Scientist: How does an antibody grip a helical surface where tyrosines and aliphatic side chains lie among charged and polar ones? It has to cover the greasy parts without leaving buried polar groups unpaired. The target is photosystem I assembly protein Ycf3 from Microcystis aeruginosa.

Target sequence: MAYLNRGVLYYHQQQEPDLALSDYNQAININPREAQAYANRGVLYYYRQEREKAIRDLRQAAELFRQQGDAFYEEIMKVLRELGAV

Starting antibody Fv: VH: QVQLVQSGAEVKKPGASVKVSCKASGYTFTDYSMNWVRQATGQGLEWMGGMNLKSGNTGYAQKFQGRVTMTTNTAISTAYMELSSLRSEDTAVYYCVRLNYYSDSDDSDGWFDPWGQGTLVTVSS VL: QSVLTQPPSASGTPGQRVTISCSGSSSYFRLFGVSWYQQLPGTAPKLLIYSNNKRPSGVPDRFSGSKSGTSASLAIGGLQSEDEADYYCAAPSLKDGAGAVFGGGTRLTVL

Structure prediction before any mutation:
């Protein structure tokens, strides 16, 4: 959680996307089941023109949200469908 | 102080190419994607493509695939958009725009700020 | 293809509150934020709202944004003559890579 929150802070307030990416990577390393960290990294990859990495992360986020009973699963699946990834 | 300054207006004949430049200042050029948006007279805004300035990855709108090329000269913090095989319907103001992006626990977002002043490209015979 | 639908026009008198809608696919509005742009005649668009409801520095607080379901709204309170402009919403266009789609624009007239 601390690395996820720091990643959001660096990206948002300091506009340091590489540091945000590093913090998302650390959040995932500490907790590989943190669905929101994959979703955040997926969106960052999407805006960086890294479509395949974005899809990979969004798929992982969707699966974790599904396993956790989180309704956000359904919204991510809609995005994946629009990307042609389901 | 963040600023995007574009090259001047151009008049072209059908079939020609145009290359519009966009010089950035006031920020670290390669930390952001550079994107291009056009607006035909009396029409809405149309996204053309974007480029990750560190990796060189590009994404082009399907409509322009094969006619548009986006390049940079990072030594002078300048992005370029070249549109080939021009037609009269390509008459528009062309904007370069910096893509900002972030995500937090509730939101993920990208937005365009700043915009260049625009470059009018007129295609007429 | 994703389409963002805005009313083509809106109007109000000075001091009124005006709302401009933007509707589209619900999947984009949950994961991605909506941004709003103001375009004064003869000028480049200017960022007005990002991340659904956030204002950049220099934008007056009488401009506000919100999002609910498949719809986003821009509200302009205390309408002034200088608010007469075109207003665009924007969201990702996922079919074209990391692209964007703009709404068709709303011409706001201050009566």
């Amino acid at each position: 959680m601390a690395y996820l929150n720091r990643g959001v802070l660096y990206y948002h307030q300091q506009q340091e996307p590489d540091l945000a990416l590093s913090d998302y990577n650390q959040a995932i390393n500490i907790n590989p089941r943190e669905a929101q960290a994959y979703a955040n990294r997926g969106v960052l990859y999407y805006y960086r023109q890294e479509r395949e990495k974005a899809i990979r992360d969004l798929r992982q986020a969707a699966e974790l949200f599904r396993q956790q009973g989180d309704a956000f699963y359904e919204e991510i699946m809609k995005v994946l469908r629009e990307l042609g990834a389901v | 102080q963040v600023q995007l300054v574009q090259s001047g207006a151009e008049v072209k004949k059908p079939g020609a190419s145009v290359k519009v430049s966009c010089k950035a200042s006031g920020y670290t050029f390669t930390d952001y994607s550079m994107n291009w948006v056009r607006q035909a007279t009396g029409q809405g805004l149309e996204w053309m493509g974007g480029m990750n300035l560190k990796s060189g990855n590009t994404g082009y709108a399907q409509k322009f695939q094969g006619r548009v090329t986006m390049t940079t000269n990072t030594a002078i913090s300048t992005a370029y958009m070249e549109l080939s095989s021009l037609r009269s319907e390509d008459t528009a103001v062309y904007y370069c725009v910096r893509l900002n992006y972030y995500s937090d626990s509730d939101d993920s977002d990208g937005w365009f700020d700043p915009w260049g002043q625009g470059t009018l490209v007129t295609v007429s015979s | 293809q994703s389409v963002l639908t805005q009313p083509p026009s809106a109007s109000g008198t000075p001091g009124q509150r005006v709302t401009i809608s933007c509707s589209g696919s619900s999947s984009y509005f949950r994961l991605f934020g909506v941004s709003w742009y103001q375009q004064l005649p003869g000028t480049a668009p200017k960022l007005l709202i990002y991340s659904n409801n956030k204002r950049p520095s220099g934008v007056p607080d009488r401009f506000s944004g919100s999002k609910s379901g498949t719809s986003a709204s821009l509200a302009i309170g205390g309408l002034q003559s200088e608010d007469e402009a075109d207003y665009y919403c924007a969201a990702p266009s996922l079919k074209d890579g990391a692209g964007a789609v703009f709404g068709g624009g709303t011409r706001l007239t201050v009566l």

Colleague: All structures and binding outcomes here are computed predictions, not measurements. Numbering runs sequentially along each chain, and antibody residues are always marked heavy or light.

Scientist: What happens with heavy Tyr101→Phe?

Colleague: Predicted binding is weaker, so tyrosine stays. This CDR-H3 residue rests against target Pro17, Leu44, Tyr47 and Arg48. Phenylalanine lacks only the hydroxyl, but the variant cannot be placed reliably, and the old contacts do not explain the loss.

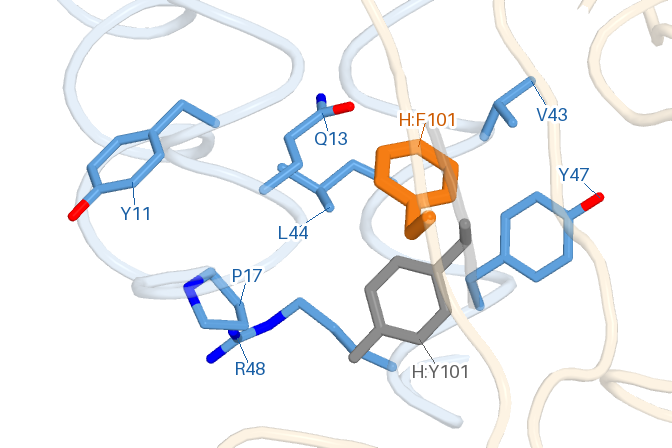
Heavy Tyr101→Phe near target Pro17, Leu44, Tyr47 and Arg48, with the old side chain gray, the new one orange and target residues blue. Dashes in these pictures mark polar contacts in a single prediction; the text counts only contacts that most of the models share.

Scientist: And light Gly99→Leu?

Colleague: That is predicted to strengthen binding greatly, giving the best design so far. Glycine in CDR-L3 only grazes target Tyr46, whereas leucine lies against target Tyr46, Tyr47 and Gln49, probably covering exposed aromatic surface. The backbone of heavy Asp104 also gains a hydrogen bond to target Asn40.

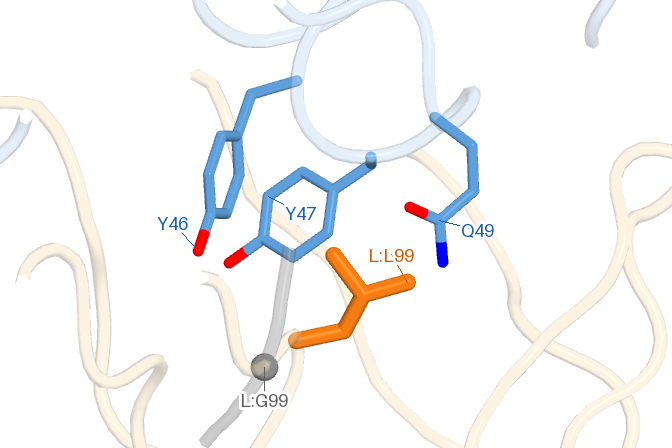
Light Gly99→Leu beside target Tyr46, Tyr47 and Gln49.

Scientist: Building on that, what about heavy Gly59→Arg + light Leu99→Phe?

Colleague: The pair is computed to be very unfavorable and is dropped. Beforehand, the CDR-H2 glycine skims target Gln49 and the leucine covers the neighboring tyrosines. No dependable complex emerges afterward. The larger side chains may crowd this corner, but neither can be blamed individually.

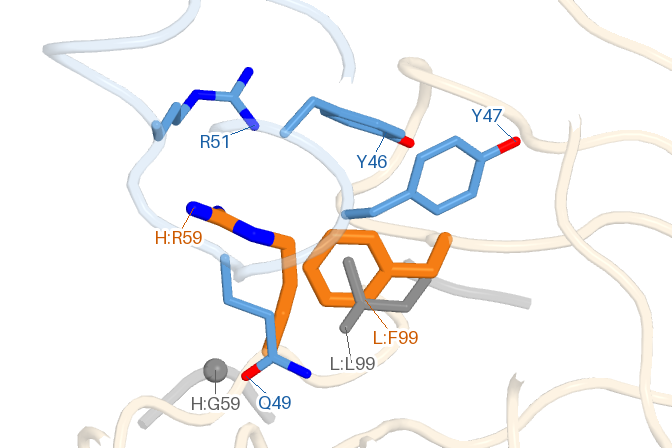
Heavy Gly59→Arg + light Leu99→Phe near target Tyr46, Tyr47, Gln49 and Arg51.

Scientist: How does heavy Asn57→Ala + heavy Ser103→Thr + light Phe32→Leu fare?

Colleague: It is expected to be a much weaker binder, and none of it is kept. Alanine still touches target Gln49 but loses the hydrogen bond to its backbone, while threonine preserves the bond to target Tyr24. Light Phe32 in CDR-L1 sits against target Val43, Tyr46 and Tyr47, a patch that leucine hardly reaches. Either loss could contribute.

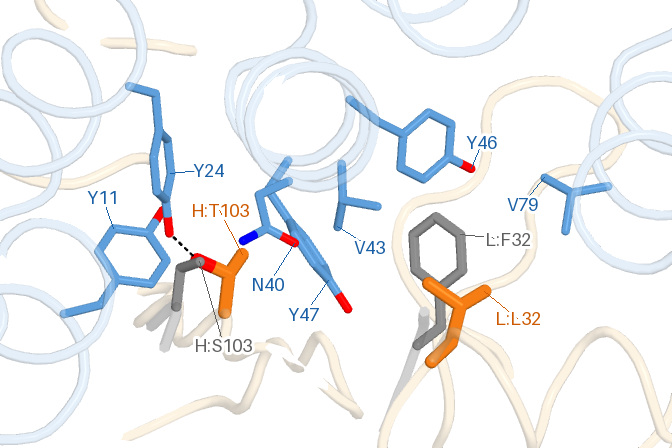
Heavy Ser103→Thr + light Phe32→Leu with target Tyr24, Val43, Tyr46 and Tyr47.

Scientist: What does heavy Tyr101→Arg do?

Colleague: Predicted binding is far weaker than for the best design so far, so the change is discarded. There is no trustworthy structure for it. Plausibly, a charged group suits neither the nonpolar target Pro17 and Leu44, which tyrosine contacts, nor the positive target Arg48.

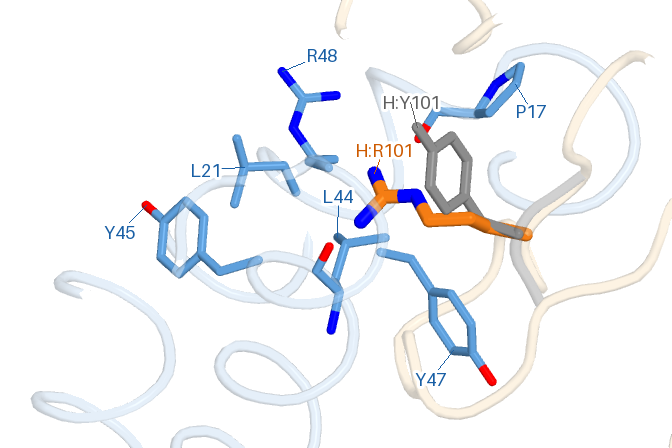
Heavy Tyr101→Arg, overlaid on the earlier design's pose, near target Pro17, Leu44, Tyr47 and Arg48.

Scientist: And heavy Tyr32→Arg + light Phe32→Tyr?

Colleague: Together they are predicted to be strongly deleterious, and both are left behind. The original rings meet target Pro17 and the patch around target Val43, respectively. Both changes add polarity at nonpolar contacts, which may be costly, though the variant's placement is too uncertain to tell.

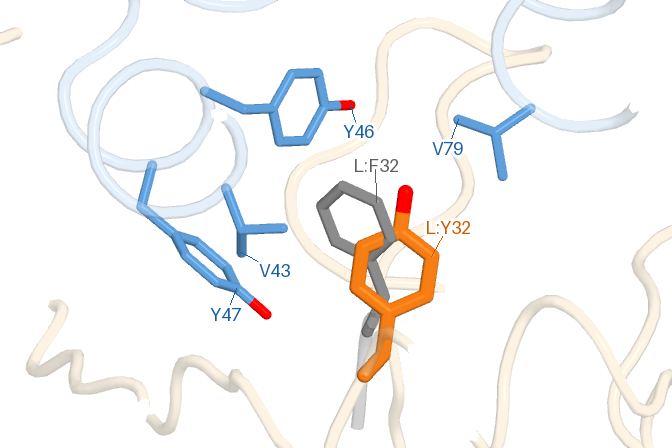
Light Phe32→Tyr among target Val43, Tyr46, Tyr47 and Val79.

Scientist: What comes of heavy Ser33→Thr + heavy Ser105→Glu?

Colleague: Predicted binding is stronger, and both carry forward. Heavy Ser33 in CDR-H1 scarcely meets target Tyr47, but threonine hydrogen-bonds to its backbone. Heavy position 105 makes only glancing contacts with either side chain. New hydrogen bonds also appear elsewhere, including one from heavy Asn57 to target Glu50. A better polar fit may explain the gain, but the round isolates neither change.

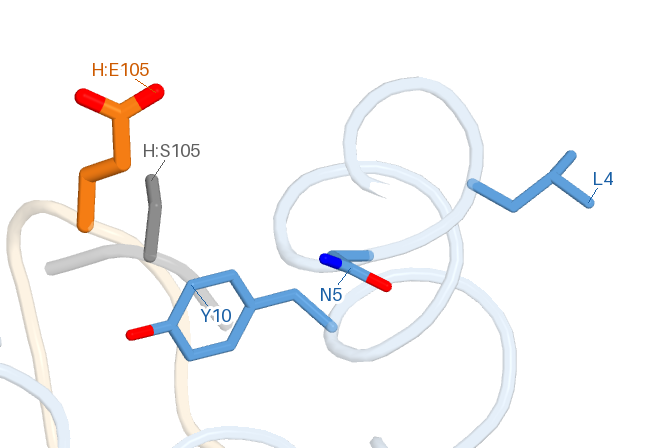
Heavy Ser105→Glu near target Leu4, Asn5 and Tyr10.

Scientist: How about heavy Ser108→Thr?

Colleague: It is predicted to weaken binding sharply, so serine remains. This CDR-H3 serine nestles against target Asn40 and Val43. Threonine hydrogen-bonds to the former and still touches the latter, but heavy Tyr101 loses its own hydrogen bond and packing with those residues. The extra methyl may displace the loop at a tight spot.

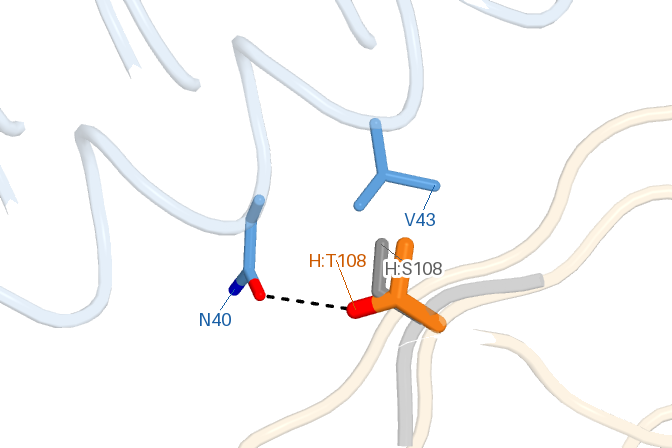
Heavy Ser108→Thr beside target Asn40 and Val43.

Scientist: And heavy Ser108→Arg + light Leu31→Arg + light Ala98→Gly?

Colleague: That set is computed to be highly unfavorable and is not retained. Beforehand, the serine fits against target Asn40 and Val43, the leucine meets target Val43 and Phe72, and the alanine's backbone bonds to target Tyr46. The new contacts cannot be established. Long, charged side chains around a valine are a plausible problem, as is added loop flexibility from glycine.

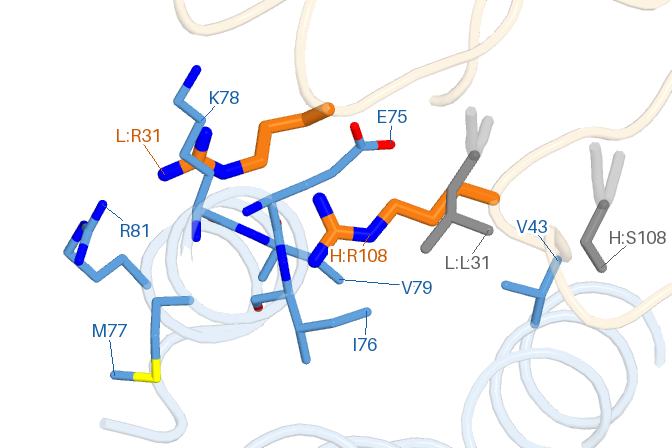
Heavy Ser108→Arg + light Leu31→Arg, overlaid on the earlier design's pose, with target Val43, Glu75, Ile76 and Val79.

Scientist: What about heavy Leu99→Ile + heavy Tyr101→Ile + heavy Asp104→Ser?

Colleague: This is expected to be a stronger binder and becomes the best design so far. Heavy Ile99 keeps the contact with target Tyr47. Heavy Tyr101, by now against target Ala20, Tyr24, Val43 and Leu44, gives way to an isoleucine on target Pro17 and Leu44. Where aspartate makes only faint contact, heavy Ser104 forms backbone hydrogen bonds to target Tyr24 and Asn40, and the adjoining backbone bonds to target Asn40 and Gln36. CDR-H3 seems to settle better as a whole, and in this setting heavy position 101 needs neither ring nor hydroxyl.

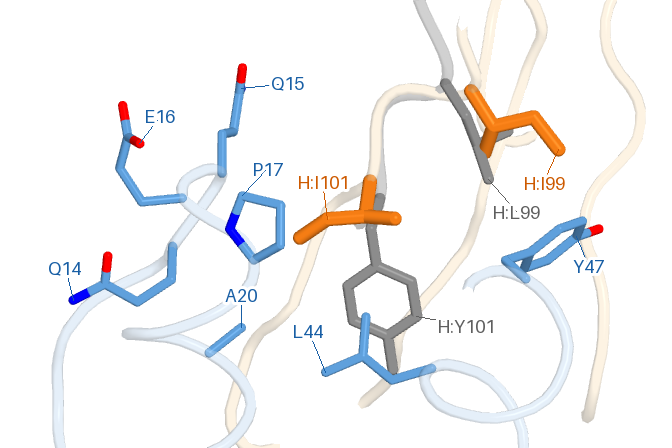
Heavy Leu99→Ile + heavy Tyr101→Ile near target Pro17, Ala20, Leu44 and Tyr47.

Scientist: What follows from light Leu94→Trp?

Colleague: Predicted binding is weaker, so leucine is retained. Both side chains reach from CDR-L3 to target Tyr46, Val79, Glu82 and Leu83, but a backbone hydrogen bond to target Arg51 disappears with tryptophan. Although other bonds form, the bulkier ring may shift the loop without reaching any new partner.

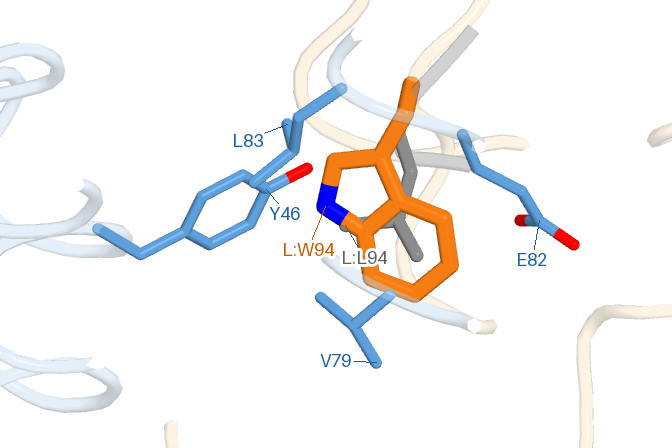
Light Leu94→Trp against target Tyr46, Val79, Glu82 and Leu83.

Scientist: And light Tyr28→Leu?

Colleague: It is predicted to be roughly neutral and is not adopted. Neither residue at this CDR-L1 position contacts the target consistently, which probably explains the indifference, despite some added contacts elsewhere.

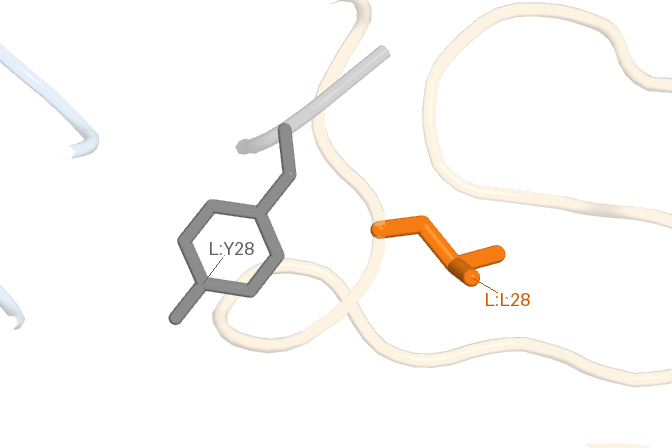
Light Tyr28→Leu, with the old binder overlaid on the new pose and no target residue close enough to draw.

Scientist: How does light Pro92→Phe + light Ser93→Tyr turn out?

Colleague: The pair is predicted to weaken binding greatly and is set aside. Proline rests on target Tyr46, whereas phenylalanine meets target Tyr47. The new tyrosine turns serine's slight contact with target Tyr46 into a backbone hydrogen bond. However, heavy Ile99 and light Leu99 both lose their packing against target Tyr47, and light Leu94 against target Val79. The added bulk may push established partners away.

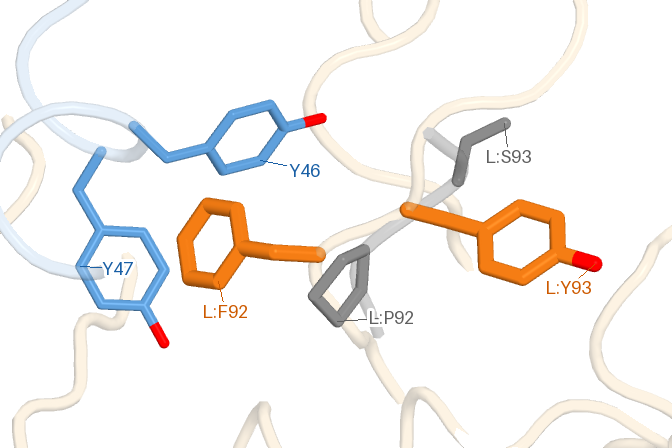
Light Pro92→Phe + light Ser93→Tyr beside target Tyr46 and Tyr47.

Scientist: What about heavy Asp31→Gln + light Lys95→Asn?

Colleague: Predicted binding is essentially unchanged, so neither is taken up. The CDR-H1 aspartate sits near the like charges of target Glu16 and Asp18, and glutamine hydrogen-bonds to both residues instead. Meanwhile, the CDR-L3 lysine's salt bridge with target Glu82 becomes an ordinary hydrogen bond. A gain and a loss may cancel.

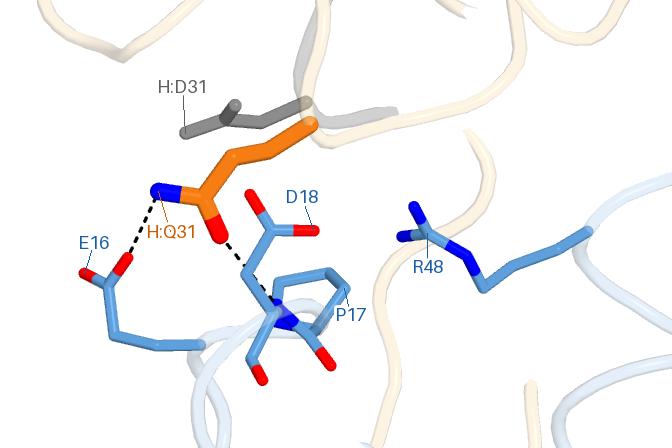
Heavy Asp31→Gln near target Glu16, Pro17, Asp18 and Arg48.

Scientist: And heavy Ser104→Arg + light Arg30→Glu + light Ser93→Leu?

Colleague: That combination is computed to be very unfavorable and is dropped. Heavy Arg104 keeps the backbone bonds and reaches target Gln13, while light position 93 stays marginal. Light Arg30's salt bridge with target Asp70 and contact with target Phe72 vanish, leaving glutamate against target Glu75. That charge reversal is a plausible cause, though not isolated, and heavy Asp106 also loses its backbone bond to target Gln36.

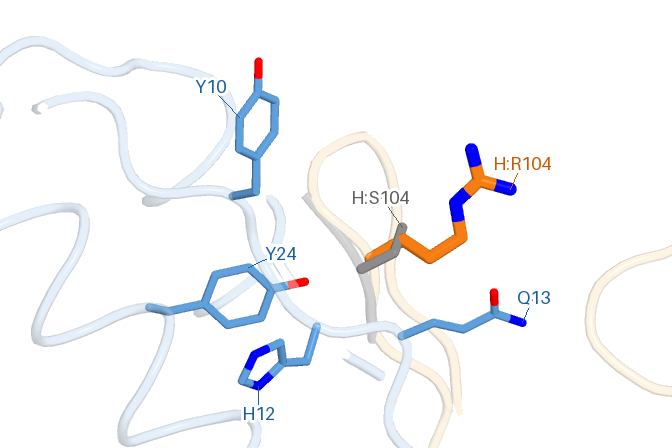
Heavy Ser104→Arg near target Tyr10, His12, Gln13 and Tyr24.

Scientist: Which design is best overall?

Colleague: The one carrying heavy Ser33→Thr + heavy Leu99→Ile + heavy Tyr101→Ile + heavy Asp104→Ser + heavy Ser105→Glu + light Gly99→Leu. Its predicted binding is far stronger than the starting antibody's, and its interface is modelled with confidence.

Final design: VH: QVQLVQSGAEVKKPGASVKVSCKASGYTFTDYTMNWVRQATGQGLEWMGGMNLKSGNTGYAQKFQGRVTMTTNTAISTAYMELSSLRSEDTAVYYCVRINIYSSEDDSDGWFDPWGQGTLVTVSS VL: QSVLTQPPSASGTPGQRVTISCSGSSSYFRLFGVSWYQQLPGTAPKLLIYSNNKRPSGVPDRFSGSKSGTSASLAIGGLQSEDEADYYCAAPSLKDGALAVFGGGTRLTVL

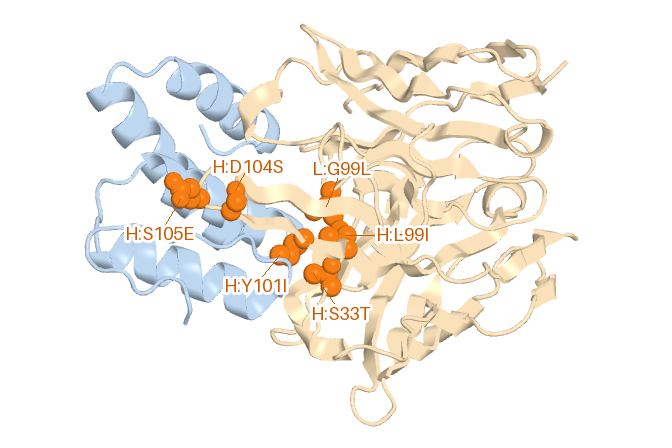
The whole final complex, with the target pale blue, the binder pale orange and side chains that differ from the start as orange spheres.

Scientist: So what does this target want from a binder?

Colleague: The predictions favor a fitted nonpolar cover over target Val43, Tyr46, Tyr47 and Val79. Light Leu99 is the clearest gain, working alongside light Leu31, Phe32, Pro92 and Leu94 and heavy Ile99. Heavy Ile101, introduced with its accompanying changes, covers target Pro17 and Leu44.

Around that core, they favor a small serine at heavy position 108 and a CDR-H3 backbone able to hydrogen-bond to target Tyr24, Gln36 and Asn40. Positive light Arg30 and Lys95 complement target Asp70 and Glu82, though their value is inferred from combined changes.

They disfavor extra bulk at heavy position 108 and light position 94, and phenylalanine or arginine at heavy position 101. With less certainty about individual causes, they also argue against crowding CDR-L3 with aromatic rings, replacing light Phe32, or putting charge into the nonpolar core.